Fitting a nanobody to an FeS cluster biogenesis protein

How can a binder cover aromatic rings while also accommodating nearby acidic side chains? That is the problem posed by this site on an FeS cluster biogenesis domain-containing protein from Paenibacillus. All structures and binding outcomes here come from computation, not measurement.

Target sequence: MQITMTDGAVEQIKNKLPAGDGELKLAFDTEDCGCAVTGVPTLWITDRPNKQDVRAEGTPIPVWYDKHHELYFEDRMTLDYEPSRGDFVLKSRGQIYNAKMRLVDKRQQH

Starting nanobody: QVKLQESGGGLVQPGESLTLSCAVSVRVESLNRVGWYRQAPGKQREMVASIGKLGTTHYLDSVKGRFTVSRDNTKNTVKLQMNSLKPEDTAIYYCNAIMFSSSRLYEYWGQGTQVTVSS

Numbering is sequential along each chain, with no antibody scheme. Substitutions are always in the binder, and each mutant is compared with the template, the best design so far.

What happens with N to S at position 32 and F to S at position 100? Predicted affinity falls. In the template, N32 in CDR1 hydrogen bonds to target Q95, and F100 in CDR3 lies against target F28, P41 and Y97. The mutant has no reliable pose, and the two effects cannot be separated.

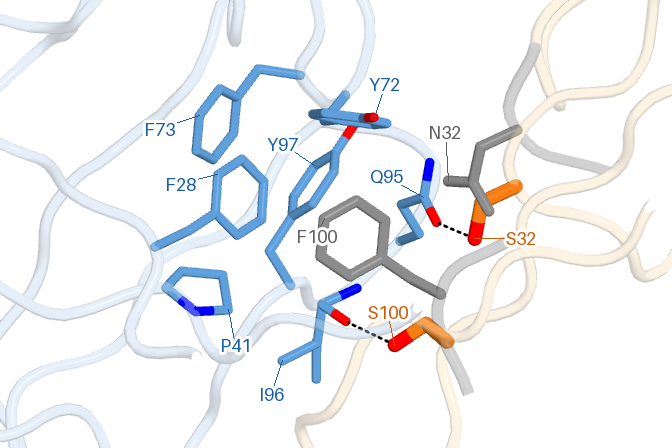
N to S at 32 and F to S at 100 near target F28, Q95 and Y97, with old side chains gray, new ones orange and target residues blue. Throughout, dashed lines are the polar contacts of just the one model drawn; the text goes by what most predictions agree on, which may be fewer bonds.

How does G to S at position 52 fare? It is expected to enhance affinity greatly and becomes the template. Glycine at this CDR2 position makes no lasting contact, whereas serine hydrogen bonds to target E74. Binder L54 also settles against E74, and binder R33 bonds to the backbone of target F73. The small hydroxyl probably anchors the loop on the acid.

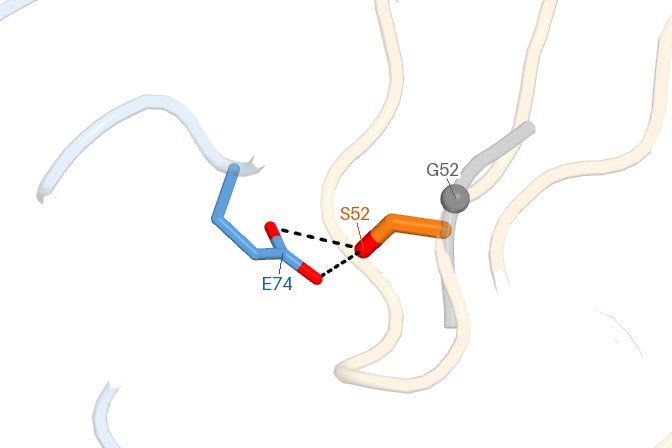
G to S at 52 beside target E74.

What about Y to G at position 108? The mutant is predicted to bind much worse. Neither residue contacts the target consistently, yet binder S52 loses target E74 and framework M47 loses target L71. Direct contacts at 108 cannot explain this; the tyrosine may support the shape of CDR3.

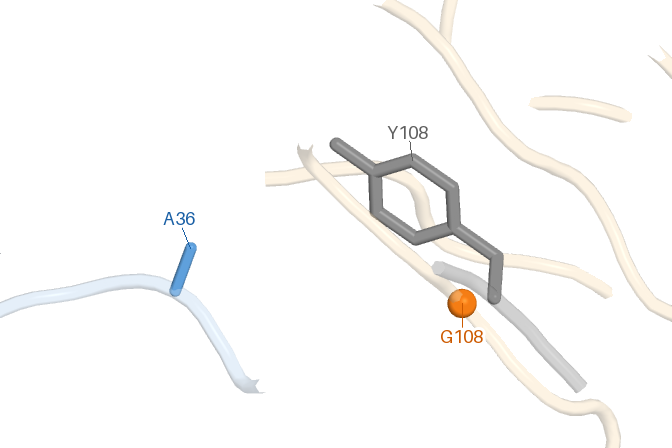
Y to G at 108 with target A36.

What does S to M at position 52 do? Predicted affinity falls sharply, and no dependable pose emerges. Methionine cannot donate serine's hydrogen bond to target E74, and its length may crowd the site.

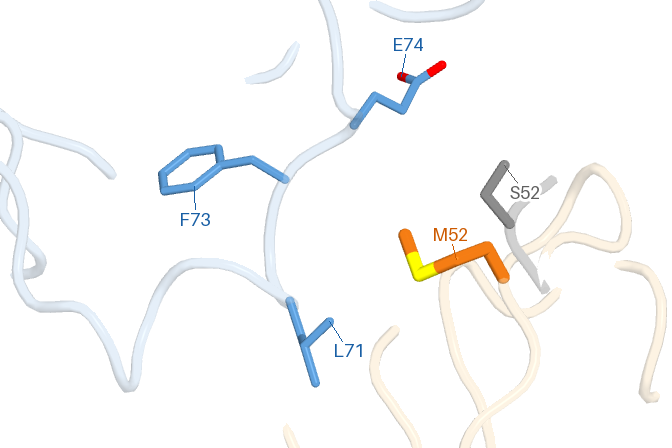
S to M at 52 near target L71, F73 and E74.

And N to L at position 32? This mutant scores far below the template and has no convincing placement. Leucine is close to asparagine in size but lacks the amide that bonds to target Q95, suggesting that polarity matters here.

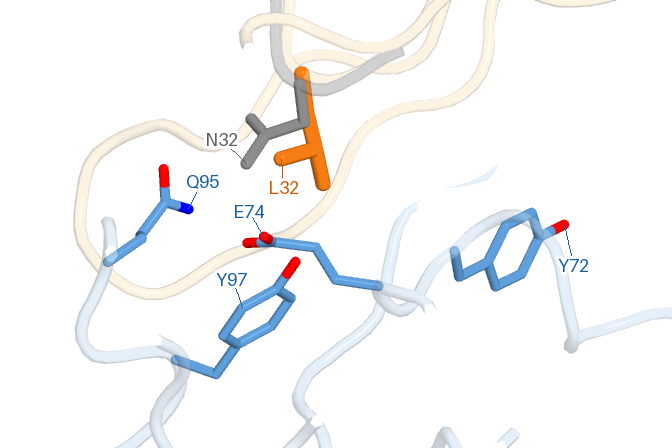
N to L at 32 near target Q95 and Y97.

What follows from F to M at position 100 with Y to I at position 106? The pair is expected to reduce affinity greatly, and the pose is uncertain. Binder F100 nestles among target F28, P41, Y72, F73 and Y97, while binder Y106 has no stable contact in this template. Losing the ring at 100 is a plausible cause, but is not isolated.

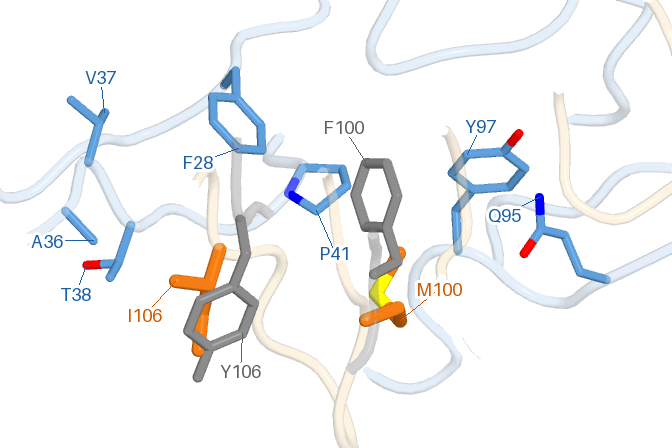
F to M at 100 and Y to I at 106 near target F28, T38 and Y97.

How does N to Q at position 32 compare? It is predicted to bind much worse, again without a trustworthy pose. Glutamine keeps the amide but adds a carbon, so the bond to target Q95 may depend on reach as well as polarity.

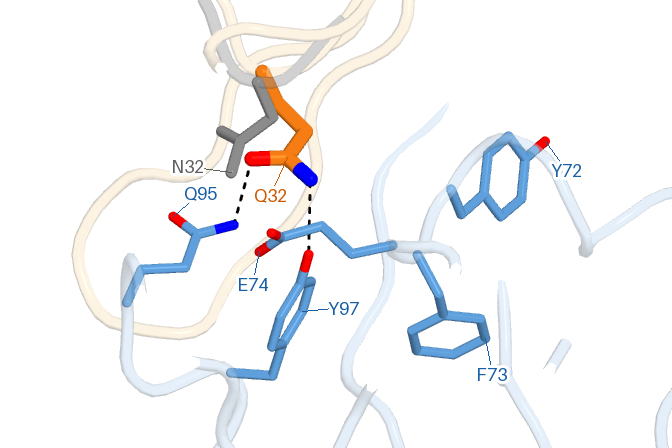
N to Q at 32 near target Q95 and Y97.

What comes of I to L at position 98 with S to D at position 102? Predicted affinity rises, and both CDR3 substitutions enter the template. Leucine rests on target Y72 as isoleucine does, and neither residue at 102 holds a contact. Binder F100 loses its contact with Y72. These contacts offer no clear reason for the gain.

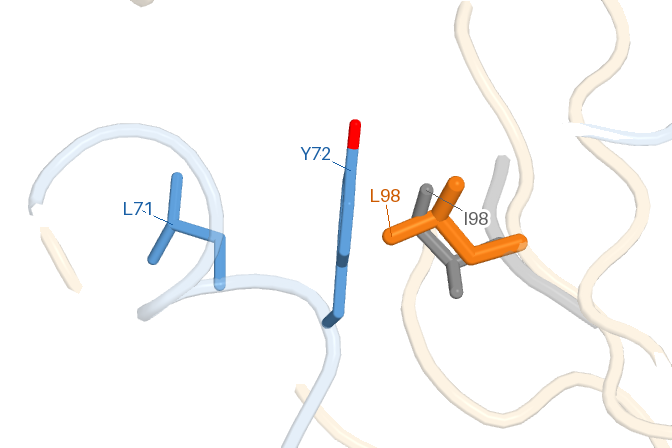
I to L at 98 beside target L71 and Y72.

What about E to H at position 107? It scores below the template. Glutamate's backbone pairs with that of target A36, whereas histidine hydrogen bonds to target T38 and lies against Y72. Meanwhile binder S52 and L54 lose their bonds to target E74, so the new CDR3 contacts may come at CDR2's expense.

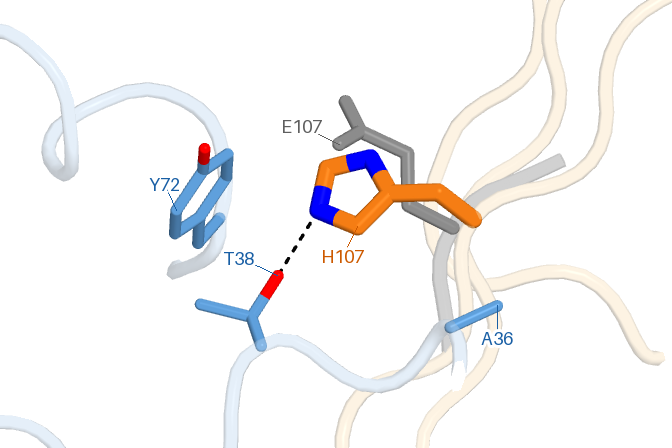
E to H at 107 near target A36, T38 and Y72.

How do F to Y at position 100 and R to N at position 104 fare together? Predicted affinity is essentially unchanged, and the template stays. Tyrosine keeps the packing on target F28, P41 and Y97, trades F73 for Y72, and hydrogen bonds to the Y72 backbone. Asparagine gives up arginine's salt bridge to target E31 and leans on V37. A gain at one position may offset a loss at the other.

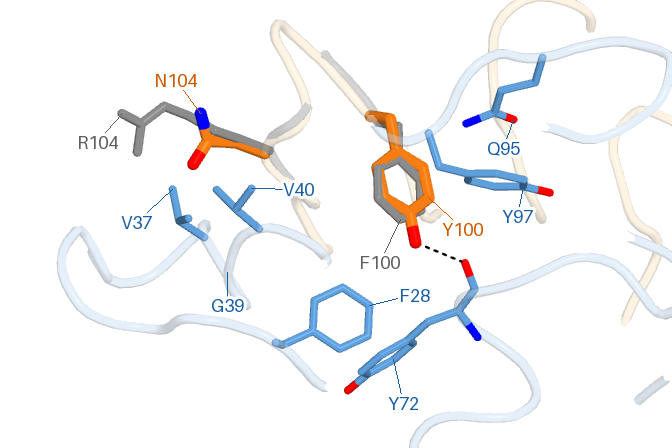
F to Y at 100 and R to N at 104 near target F28, V37, Y72 and Y97.

What does F to I at position 100 do? Predicted affinity falls steeply. Isoleucine touches target Q95 and Y97 but misses F28, P41 and F73, and binder S52 and L54 let go of target E74. Hydrophobicity alone seems insufficient: a broad ring probably spans this patch better.

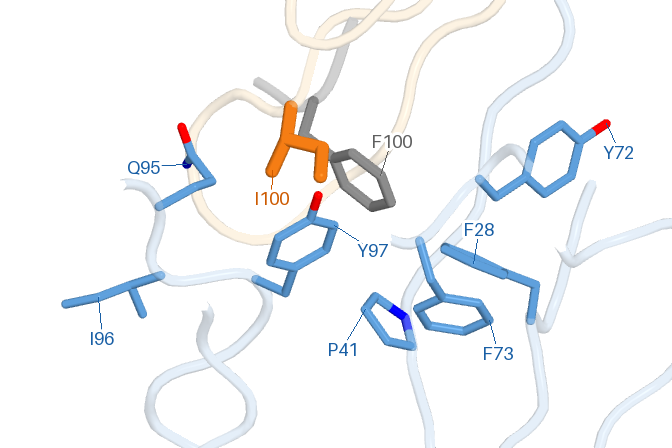
F to I at 100 near target F28, P41 and Y97.

And N to R at position 32? This is expected to reduce affinity greatly, with no credible pose. A long, charged side chain replaces the short amide bonded to target Q95. Like the other substitutions here, it suggests a close match to asparagine's size and chemistry.

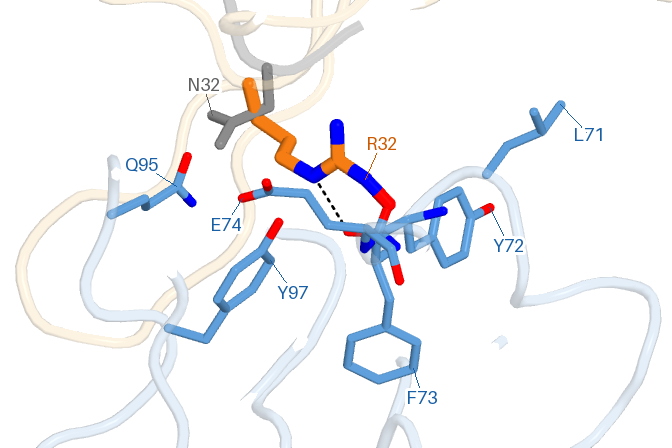
N to R at 32 near target E74, Q95 and Y97.

What happens with L to I at position 98? The mutant is predicted to bind worse. Both isomers contact target Y72, so their branching may affect the fit. Because binder D102 remains, this comparison supports leucine's contribution to the earlier gain, while leaving aspartate's unknown.

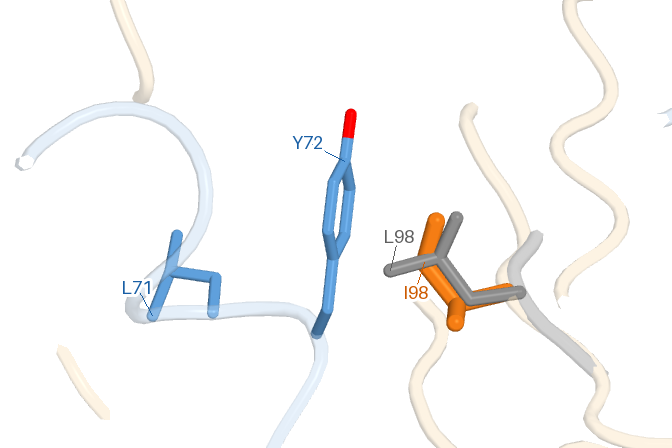
L to I at 98 beside target L71 and Y72.

How does H to K at position 58 fare? It scores above the template and takes its place. Histidine in CDR2 touches target L71 and hydrogen bonds to D75; lysine forms salt bridges with target E70 and D75. The backbone of binder K53 also gains a bond to target E74, though a few contacts elsewhere lapse. A flexible positive side chain appears to suit this acidic patch.

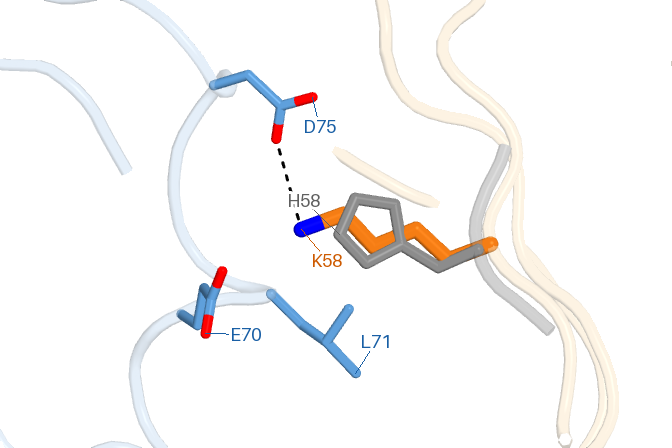
H to K at 58 near target E70, L71 and D75.

What about R to Q at position 104? Predicted affinity falls a long way. Arginine forms a salt bridge with target E31 and lies along T38, while neutral glutamine rests on V40. Losing the bridge is a likely cost, one that tyrosine at 100 may have masked in the earlier asparagine mutant.

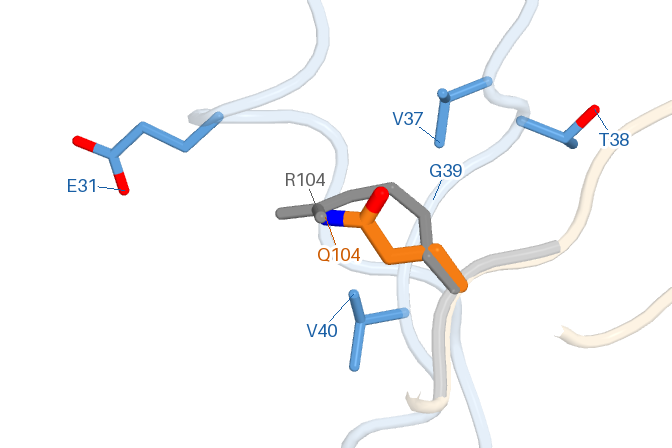
R to Q at 104 near target E31, T38 and V40.

What follows from L to D at position 54 with S to N at position 103? The mutant scores well below the template. Binder L54 packs against target E74 and bonds to it through its backbone; aspartate keeps neither contact, and binder S52 and K53 lose E74 too. Asparagine at 103 still touches target N98 but lacks serine's hydrogen bond. Either substitution could be responsible.

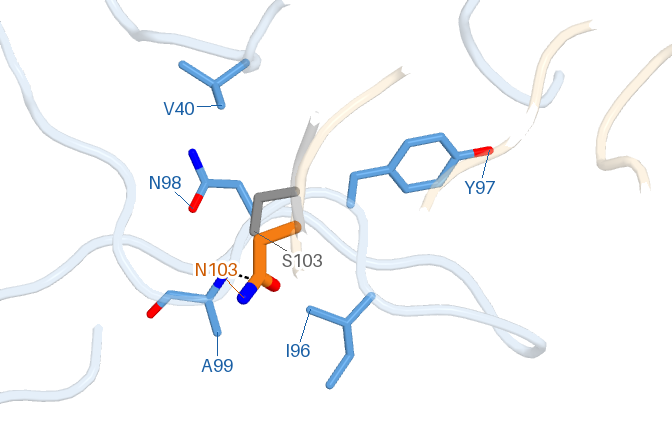
S to N at 103 near target Y97 and N98.

How do L to K at position 98 and R to Y at position 104 compare? Together they are predicted to bind far worse. Lysine still reaches target Y72 and adds L71, but brings a charge to a hydrophobic spot. Tyrosine lies on target V37 and V40, with no bridge to E31. Both changes could contribute.

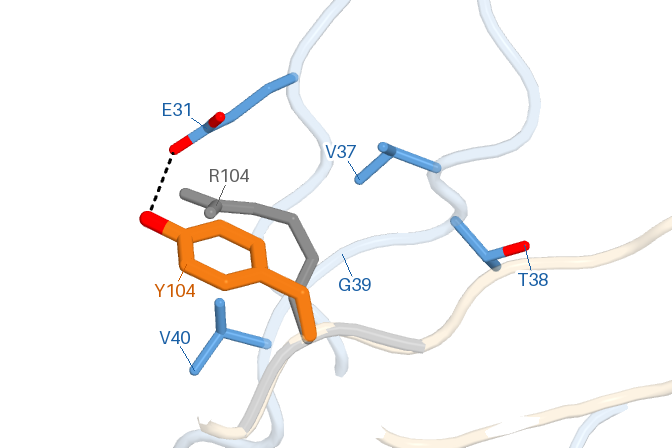
R to Y at 104 near target E31, V37 and V40.

What comes of L to D at position 54 with R to K at position 104? The pair is expected to reduce affinity markedly. Aspartate sits near the like charge of target E74, which loses its bonds to binder S52 and K53. Lysine, though positive, misses target E31 and only grazes V37, G39 and V40. Both D54 mutants disrupt the contacts with E74, hinting at repulsion, though neither isolates it.

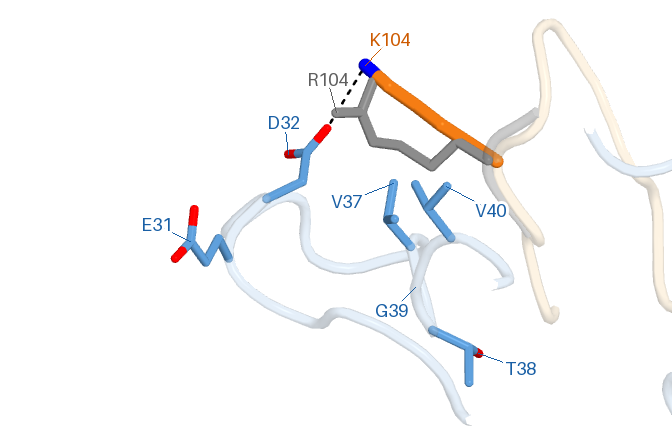
R to K at 104 near target E31, V37 and V40.

The best design carries G to S at 52, H to K at 58, I to L at 98 and S to D at 102. It is predicted to bind far better than the start, with a confidently modelled interface.

Final sequence: QVKLQESGGGLVQPGESLTLSCAVSVRVESLNRVGWYRQAPGKQREMVASISKLGTTKYLDSVKGRFTVSRDNTKNTVKLQMNSLKPEDTAIYYCNALMFSDSRLYEYWGQGTQVTVSS

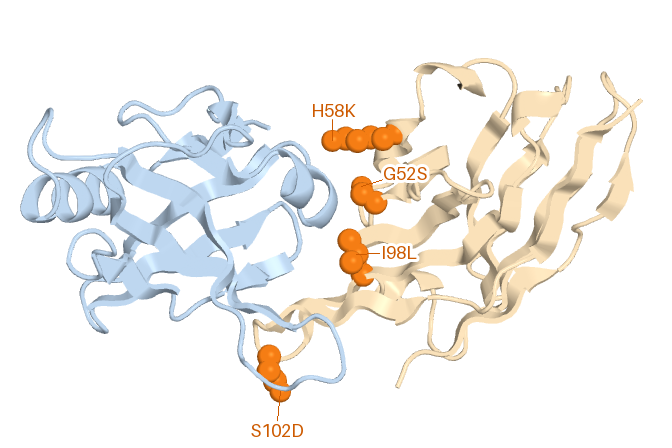
The final complex, with the target pale blue, the binder pale orange and side chains that differ from the start as orange spheres.

For the target's aromatic surface, the predictions favor a ring at binder position 100, phenylalanine or possibly tyrosine, and leucine at 98 against target Y72. Binder L105, R33 and M47 add packing around target F28, Y72 and L71, though they are never varied. For the acids, the predictions favor a small hydroxyl at 52 and nonpolar L54 beside target E74, lysine at 58 for target E70 and D75, and, in designs with F100, arginine at 104 for target E31. They also favor keeping the short amide of binder N32 for target Q95, and give weaker support to binder S103 for target N98. They argue against bulk at 52, a nonaromatic residue at 100, glycine at 108 and, more tentatively, a negative charge at 54.